# Reshaping a nanobody's interface with a tail assembly chaperone

The target is a tail assembly chaperone, or possibly one domain of it: MGAAEFKLTAPIKRGEDTIEVLELREPTAKDIKVLGFPITGEKRVDAAVVYDYIERLAAIPPSTVDQISASDFIGLMALVLGFFGGAPE

The starting binder is a nanobody (VHH), numbered sequentially along its chain: EVQLVESGGGLVQAGGSLRLSCAASGSFGGTLFAGWYRQAPGKQRVVVASITNSGRLLYSNSVKGRFTISRDNAKNTVYLQMNSLKPEDTAVYYCWLLDSDLYSYWGQGTQVTVSS

Structure prediction before any mutation:
């Protein structure tokens, strides 16, 4: 299921369920085909692409992703970027 | 613009320790996170560890329990303490950070060689 676990400091809700830990699977080639890379040749991270990766890899809807605190989102950004080989030179 | 300079690499026997440093020209207080990647010969560059502006620590499974990332904001420096080193840790280690405008910066790398 997930290749990485991320414990939220600010729990979020999906329906009646409280989510305290997100489990993110490793991305596949299909995920890259659909979403592209979160870093482009300009060395800038696209936060919207990172958001889409969180939605897809943790299998949670946008209404749940929207609840993630800014601090937890920064940590998730670091996690998502870690699945890729870093920025293109 | 931020410049990153890594230091502390070298040759060490298996089981040994090294401490890497990454000094930045800018303030880490203005960054979202910083960390370390490594690239072994013939392999892709992969994440080792990251530390966020709030102090959250992230480690790859291959280094958990052996490596510790930390930072000193007064010195604008990120550290990687590497213990229980194995030959498979042999790589060029790169410091990396993401600033508040979402731009990423890389150091030039420091070689770590772990002999058996």
């Amino acid at each position: 299921m997930g290749a990485a676990e991320f414990k939220l400091t600010a729990p979020i809700k999906r329906g009646e369920d409280t989510i305290e830990v997100l489990e993110l699977r490793e991305p596949t080639a299909k995920d890259i085909k659909v979403l592209g890379f979160p870093i482009t040749g300009e060395k800038r991270v696209d936060a919207a692409v990172v958001y889409d990766y969180i939605e897809r890899l943790a299998a949670i809807p946008p209404s749940t992703v929207d609840q993630i605190s800014a601090s937890d989102f920064i940590g998730l950004m670091a996690l998502v970027l870690g699945f890729f080989g870093g920025a293109p030179e | 613009e931020v410049q990153l300079v890594e230091s502390g690499g070298g040759l060490v026997q298996a089981g040994g320790s090294l401490r890497l440093s990454c000094a930045a020209s800018g303030s880490f207080g203005g960054t979202l996170f910083a960390g370390w990647y490594r690239q072994a010969p013939g392999k892709q560059r992969v994440v080792v560890a990251s530390i966020t502006n709030s102090g959250r620590l992230l480690y790859s499974n291959s280094v958990k329990g052996r490596f510790t990332i930390s930072r000193d904001n007064a010195k604008n420096t990120v550290y990687l303490q590497m213990n229980s080193l194995k030959p498979e840790d042999t790589a060029v280690y790169y410091c990396w950070l993401l600033d508040s405008d979402l731009y990423s910066y890389w150091g030039q790398g420091t070689q770590v060689t772990v002999s058996s």

Every structure and binding effect described here comes from computational prediction, and none has been measured.

## Variant 1: S50R, S54G, L58I

A first look at S50R, S54G and L58I, all in CDR2, suggests that together they badly hurt predicted binding. In the starting design, which is our parent sequence, Ser50 just grazes the target's Ala78, Ser54 hydrogen-bonds to its Ser71, and Leu58 rests against its Phe6 and Ala78.

The variant cannot be placed reliably on the target, so there are no new contacts to read. A long, charged arginine may fit poorly beside a small alanine, but glycine also removes a hydroxyl and isoleucine reshapes a hydrophobic contact. We cannot separate these effects, and the parent stays.

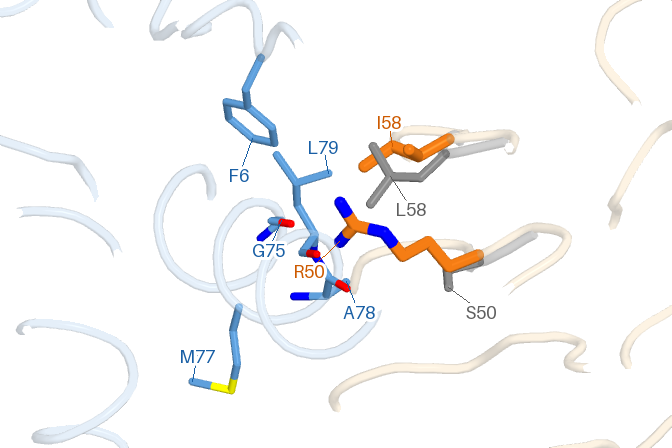
S50R and L58I, with the variant laid onto the earlier design's pose, old side chains in gray, new ones in orange, and target residues including Phe6, Ala78 and Leu79 in blue. Only one of the repeated predictions is pictured each time, with dashes for its possible hydrogen bonds; the discussion ignores those that don't recur across predictions.

## Variant 2: G29A

For G29A, the predicted direction of binding is essentially flat. This CDR1 position has no lasting contact with the target as either glycine or alanine. The added methyl group restricts the backbone somewhat, which the loop appears to tolerate. The change is not adopted here.

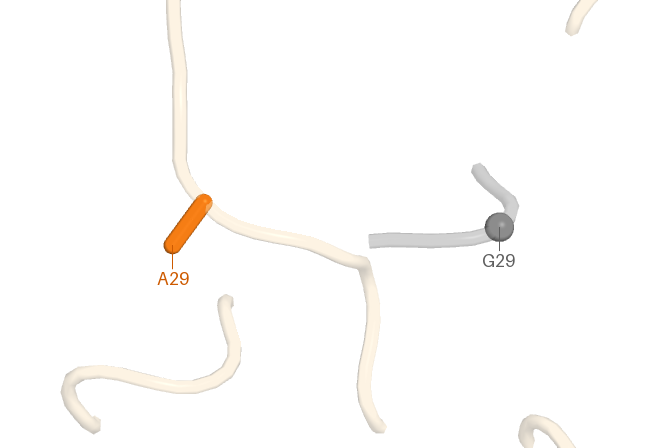
G29A, with the old binder laid onto the new pose and no target residue near enough to draw.

## Variant 3: R56K

Should the binder carry R56K, its affinity is expected to hold roughly steady. Arg56, in CDR2, lies against the target's Phe6, hydrogen-bonds to the backbone of Lys7 and forms a salt bridge with Asp72. Lysine keeps the Phe6 and Lys7 interactions but loses the salt bridge. I infer that this ion pair is worth little, as is common when charged groups are also well solvated by water. The parent keeps its arginine.

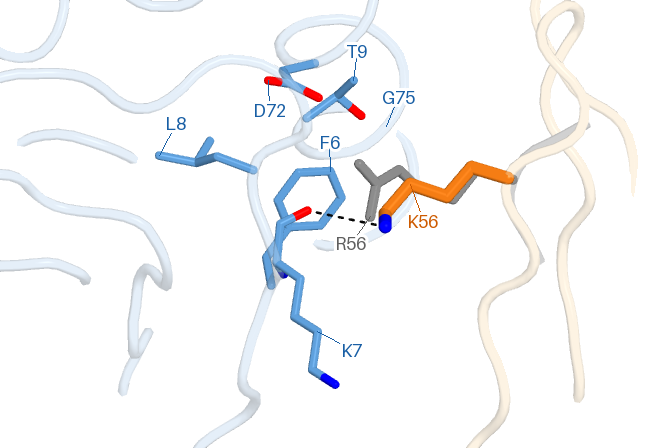
R56K beside target residues including Phe6, Lys7 and Asp72.

## Variant 4: S54E

On a quick reading, S54E looks neutral for predicted binding. Serine and glutamate at this CDR2 position both hydrogen-bond to the target's Ser71. The site evidently accepts a longer, charged side chain without rewarding it, and Ser54 remains.

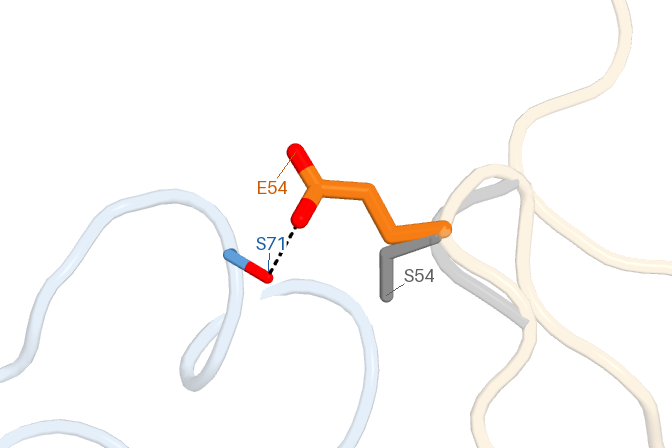
S54E beside the target's Ser71.

## Variant 5: Y103L

The summary for Y103L is no real movement in predicted binding. Tyr103, in CDR3, leans against the target's Arg44, and leucine does the same. An aromatic ring can pair favorably with arginine, but here simple nonpolar contact seems to serve equally well. The parent is unchanged.

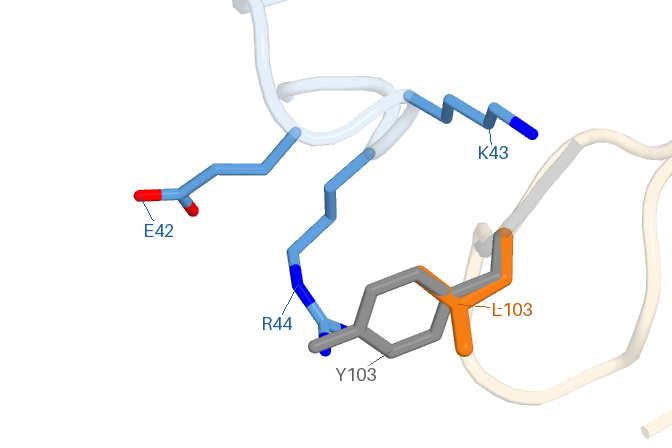
Y103L with the target's Glu42, Lys43 and Arg44.

## Variant 6: L32A, L58T, L102D

With L32A, L58T and L102D, the binder's affinity is expected to fall steeply. Each change removes a leucine from the interface. In the parent, Leu32 in CDR1 touches the target's Ile74, and Leu58 in CDR2 covers its Phe6 and Ala78. Leu102 in CDR3 sits against the target's Arg44, Val45 and Met77, with a main-chain hydrogen bond to Val45.

No dependable binding geometry emerges for the variant. Losing hydrophobic surface in every loop while placing a carboxylate near valine and methionine is a plausible cause, though no single change can be blamed. The leucines stay.

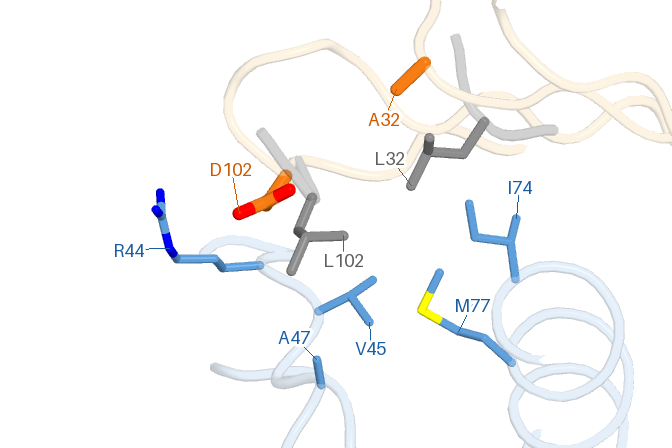
L102D and L32A with target residues including Val45, Ile74 and Met77.

## Variant 7: L32S, L102Y, S104A

At first pass, L32S, L102Y and S104A appear very damaging to predicted binding. Again the model finds no convincing placement. Serine offers little to the target's Ile74, which Leu32 covers, and tyrosine may be too bulky for Leu102's place by the target's Val45 and Met77.

Ser104, in CDR3, hydrogen-bonds to the backbone of the target's Lys43 through both its main chain and its hydroxyl, and alanine lacks that hydroxyl. The individual costs are unknown, and the set is dropped.

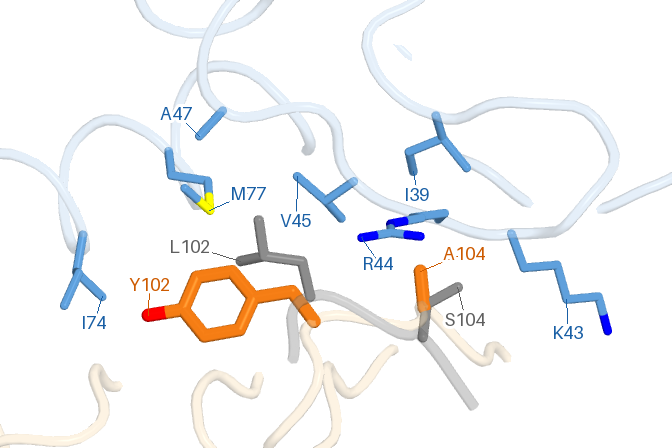
L102Y and S104A with target residues including Lys43, Val45 and Met77.

## Variant 8: R56I

For R56I, the direction of predicted binding is upward. Isoleucine gives up arginine's hydrogen bond to the target's Lys7 backbone and its salt bridge with Asp72. It keeps the contact with Phe6 and adds one with Thr9.

Variant 3 already suggested that the salt bridge is dispensable. A compact nonpolar side chain probably covers this patch at less cost in desolvation and flexibility than arginine or lysine. R56I enters the parent sequence.

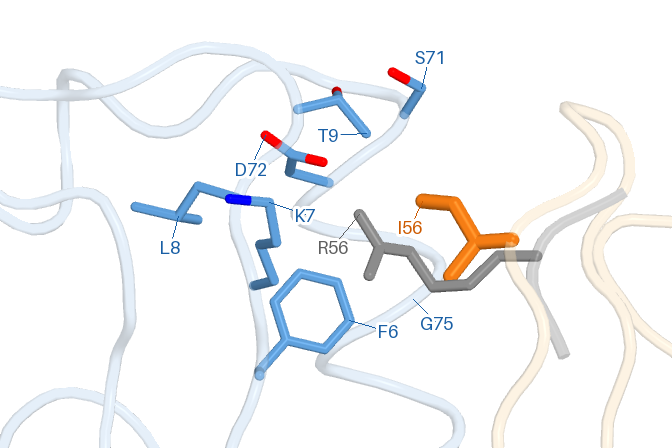
R56I with target residues including Phe6, Lys7, Thr9 and Asp72.

## Variant 9: Y103L

Should the new parent carry Y103L, its predicted affinity stays about where it is. Leucine again takes over tyrosine's contact with the target's Arg44, so having Ile56 in CDR2 does not appear to alter the preference at this CDR3 site. The change is not taken up.

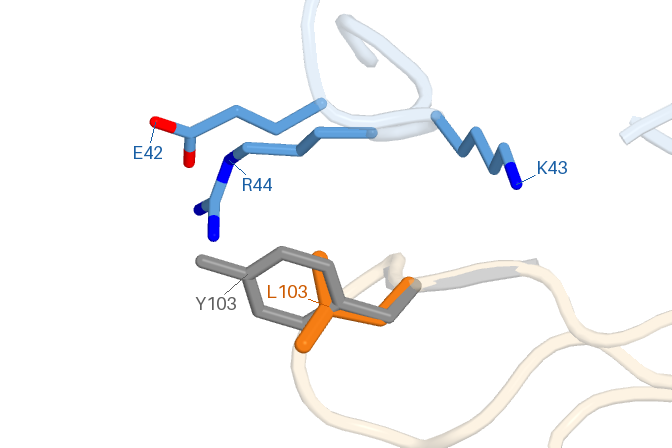
Y103L in the Ile56 background, beside the target's Glu42, Lys43 and Arg44.

## Variant 10: L32I

A quick assessment of L32I is that it hurts predicted binding. Leu32 sits firmly against the target's Ile74, whereas isoleucine only brushes Ile74 and Met77. The two side chains have the same composition, so shape is the likely issue: isoleucine branches closer to the backbone and may present its bulk less well to the target helix. Leu32 is retained.

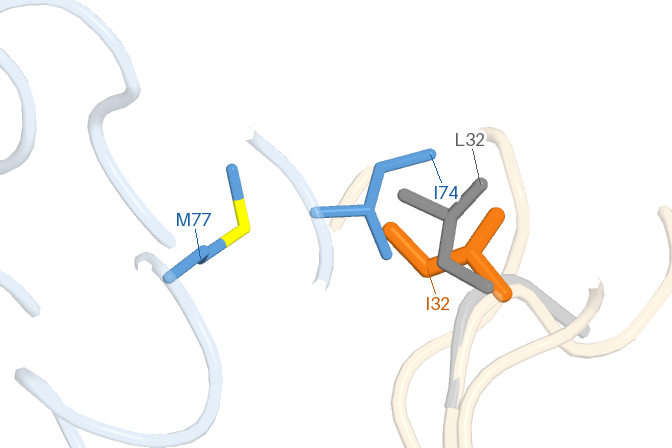
L32I beside the target's Ile74 and Met77.

## Variant 11: L32V, F33W, I56R

Taken together, L32V, F33W and I56R send predicted binding sharply downward. The variant has no trustworthy modelled position on the target. Valine shortens the side chain facing the target's Ile74. Tryptophan enlarges CDR1's Phe33, which in the starting design lies across the target's Met77, Ala78 and Leu81.

Arginine replaces the isoleucine next to the target's Phe6 and Thr9, undoing an earlier gain. Since the starting design docks with Arg56, the CDR1 changes probably contribute too. None is carried forward.

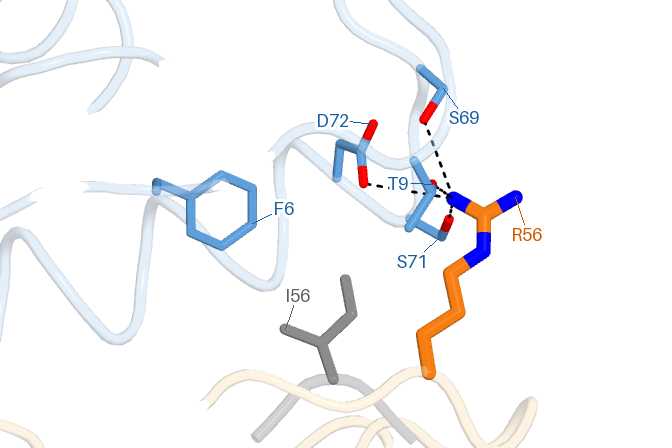
I56R with target residues including Phe6, Thr9 and Asp72.

## Variant 12: S104L

If the binder carries S104L, its affinity is expected to rise. Leucine sacrifices the serine hydroxyl's bond to the target's Lys43 backbone but preserves the main-chain hydrogen bond to that residue. Its side chain now reaches the target's Ile39 and Val45, a hydrophobic patch that serine leaves unused.

Elsewhere, the binder's Trp106 gains contact with the target's Lys43, while Tyr37 loses the target's Gly85 and Leu58 loses its Ala78 and Leu79. The new hydrophobic burial seems to outweigh those losses. The parent now carries R56I and S104L.

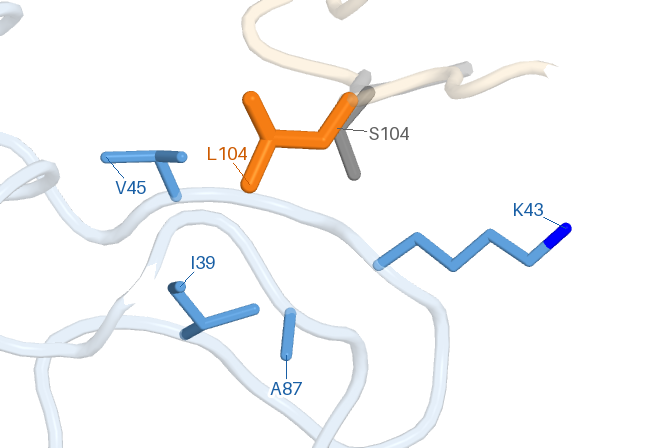
S104L with the target's Ile39, Lys43, Val45 and Ala87.

## Variant 13: Y103L

Checked against this parent, Y103L appears neutral for predicted binding. Leucine now touches the target's Lys43 as well as Arg44, but the binder's Asp101 loses a backbone hydrogen bond to Arg44. The gain and loss may simply cancel. Tyr103 stays in the parent.

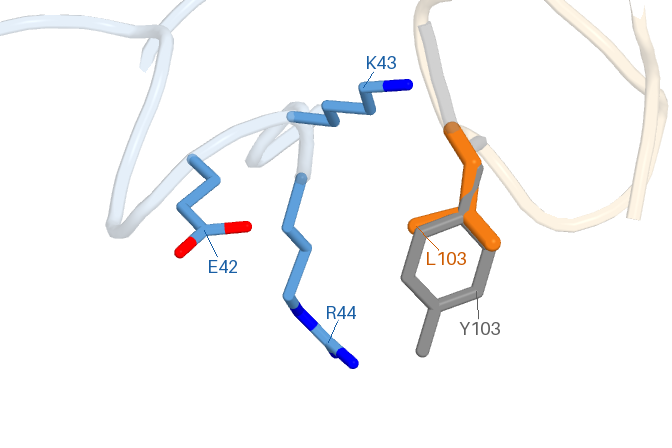
Y103L in the Leu104 background, with the target's Glu42, Lys43 and Arg44.

## Variant 14: L32I, S54T, Y103R

For L32I, S54T and Y103R combined, predicted binding moves downward. Ile32 maintains contact with the target's Ile74 this time. Thr54 touches and hydrogen-bonds to the target's Ser71, which Ser54 only skims in this parent. Arg103 replaces tyrosine's contact with the target's Arg44 by bringing a positive charge close to it.

That repulsion is a reasonable suspect, but L32I is unfavorable alone in variant 10, so the loss cannot be assigned to arginine. The parent stands.

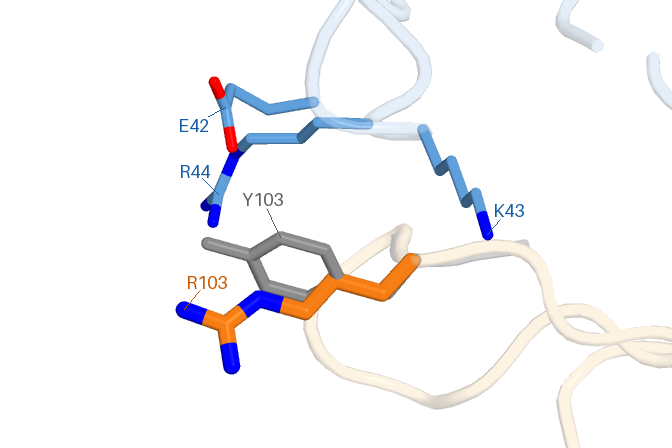
Y103R beside the target's Glu42, Lys43 and Arg44.

## Variant 15: G29A, T31V, Y103L

Should the binder carry G29A, T31V and Y103L, its predicted affinity goes up. Neither CDR1 position makes a persistent target contact before or after. Leu103 touches the target's Lys43 and Arg44, as in variant 13. In the framework, the binder's Arg45 gains contact with the target's Gly85 and Glu89, and at the base of CDR3, Trp96 gains the target's Ala87.

The contacts at the changed positions do not explain the improvement. G29A and Y103L are each neutral alone, and T31V has not been isolated, so the effect could come from valine shaping CDR1 or from the combination. All three join the parent sequence.

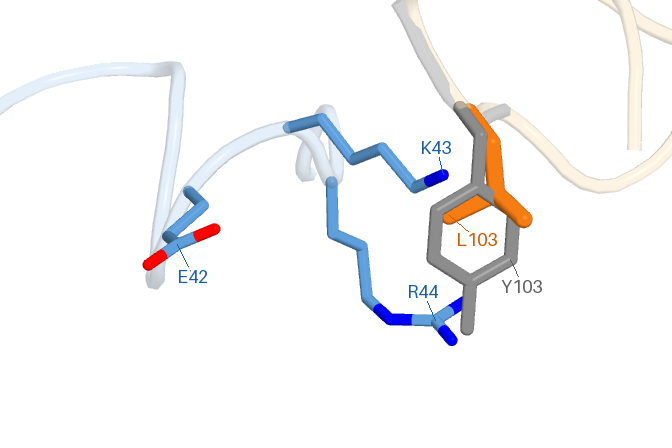
Y103L, in the variant that also carries G29A and T31V, with the target's Glu42, Lys43 and Arg44.

## Variant 16: S54L, D101Y, L103F

On first inspection, S54L, D101Y and L103F greatly weaken predicted binding. Leu54 makes fuller contact with the target's Ser71 than serine does. Tyr101 in CDR3, like the aspartate it replaces, hardly reaches the target's Arg44. Phe103 keeps Arg44 but loses Lys43.

Further away, the binder's Phe33 loses the target's Ile74 and Met77, and Trp96 exchanges the target's Ala87 for Gly82. The added bulk may shift how the binder sits on the target helix, although we cannot tell which change is responsible. The parent is kept.

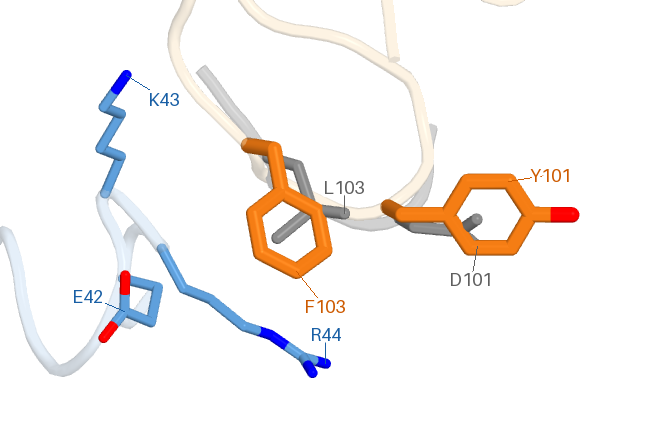
L103F and D101Y beside the target's Glu42, Lys43 and Arg44.

## Variant 17: F33L

The computed direction for binding with F33L is downward. In this parent, the Phe33 ring spans the target's Ile74, Met77, Ala78 and Leu81, along one face of a helix. Leucine reaches only Ile74 and Ala78.

The binder's Leu58 and Leu102 pick up the target's Ala78 and Met77 respectively, but Trp96 loses the target's Leu81 and Gly86, and Leu103 loses its Lys43. A broad ring appears to cover this surface better than a smaller aliphatic group. Phe33 remains.

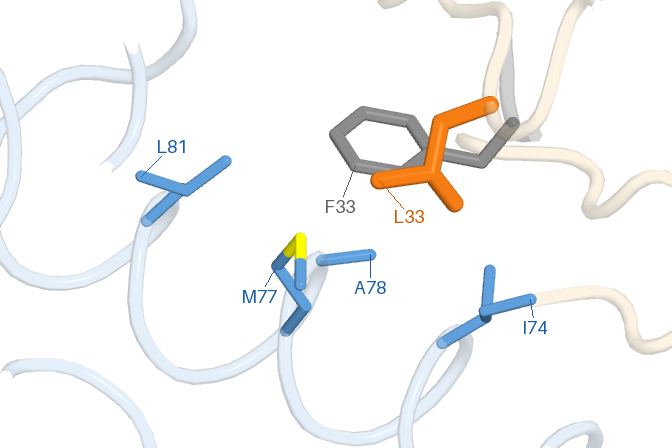
F33L against the target's Ile74, Met77, Ala78 and Leu81.

## Variant 18: I56W

With I56W in the binder, affinity is predicted to drop substantially. Tryptophan keeps the target's Phe6 but trades Thr9 for Gly75. The binder's Leu58 loses its own contact with Phe6, and Phe33 loses the target's Ile74 and Met77, while Trp96 gains Gly82.

The indole probably crowds Leu58 and displaces the binder along the helix. Set beside arginine, lysine and isoleucine, this suggests that position 56 benefits from hydrophobicity only when the side chain is compact. Ile56 stays.

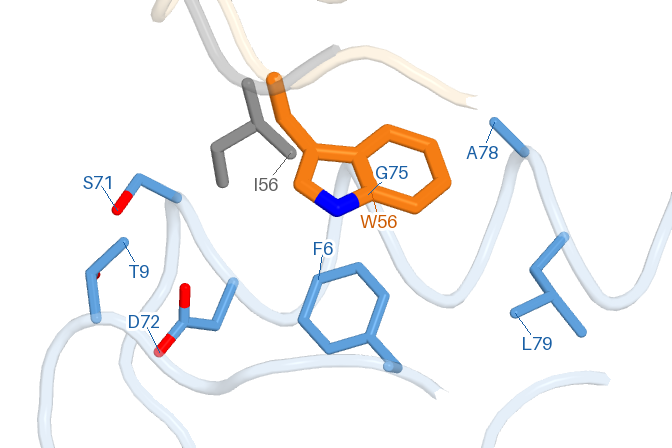
I56W with target residues including Phe6, Thr9 and Gly75.

## Variant 19: F33Y, W96A, L103E

In brief, F33Y, W96A and L103E look strongly detrimental to predicted binding. Tyr33 retains the target's Ile74, Met77 and Ala78 but loses Leu81. Ala96 has none of tryptophan's contacts with the target's Leu81, Gly86 and Ala87. Glu103 forms a salt bridge with the target's Lys43 but leaves Arg44.

The framework also loosens: the binder's Tyr37 loses the target's Ala87, and Arg45 loses its hydrogen bond to the Ala87 backbone and its packing against Glu89. Removing the large tryptophan is a plausible cause, though it is not tested alone. The new salt bridge does not rescue the set, and the parent is retained.

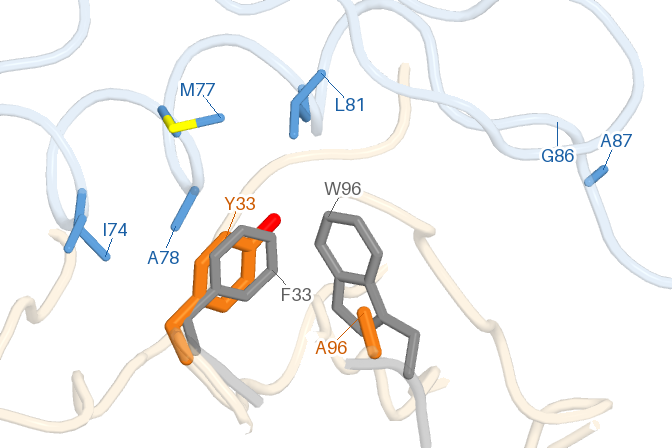
F33Y and W96A with target residues including Met77, Leu81, Gly86 and Ala87.

## The resulting design

Variant 15 is the best design overall. It carries G29A, T31V, R56I, Y103L and S104L, has a confidently modelled interface, and is predicted to bind far better than the starting nanobody.

Its sequence is: EVQLVESGGGLVQAGGSLRLSCAASGSFAGVLFAGWYRQAPGKQRVVVASITNSGILLYSNSVKGRFTISRDNAKNTVYLQMNSLKPEDTAVYYCWLLDSDLLLYWGQGTQVTVSS

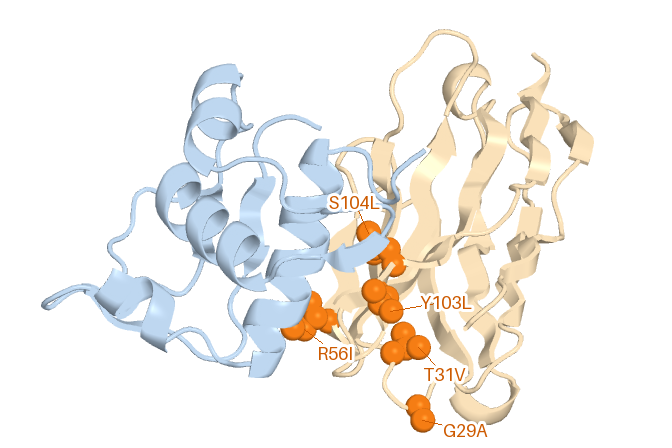
The whole final complex, with the target in pale blue, the binder in pale orange and the side chains that differ from the start as orange spheres.

## What this target wants from a binder

The predictions favor well-fitted hydrophobic side chains along the target helix bearing Ile74, Met77, Ala78 and Leu81. Binder position 32 does better with leucine than isoleucine, and position 33 with phenylalanine than leucine. Beside them, the target's Phe6 and Thr9 favor a compact isoleucine at binder position 56, with Leu58 also covering Phe6.

CDR3 pairs its backbone with the target's Lys43 to Val45 strand through Leu102 and Leu104. The models favor keeping those hydrogen bonds while using leucine at 104 to cover the target's Ile39 and Val45. Binder position 103 accepts tyrosine or leucine, and position 54 accepts serine or glutamate. The binder's Trp96, Tyr37, Arg45 and Trp106 hold the target's C-terminal loop from Gly85 to Glu89 and look worth preserving, although none is tested individually.

The predictions argue against oversized side chains at binder position 56 and against losing ring coverage at 33. With less certainty, because the changes come in groups, they also discourage stripping out interface leucines or Trp96 and placing positive charge beside the target's Arg44. The clearest single-change gains in predicted binding both come from trading a polar side-chain interaction for nonpolar contact of the right size.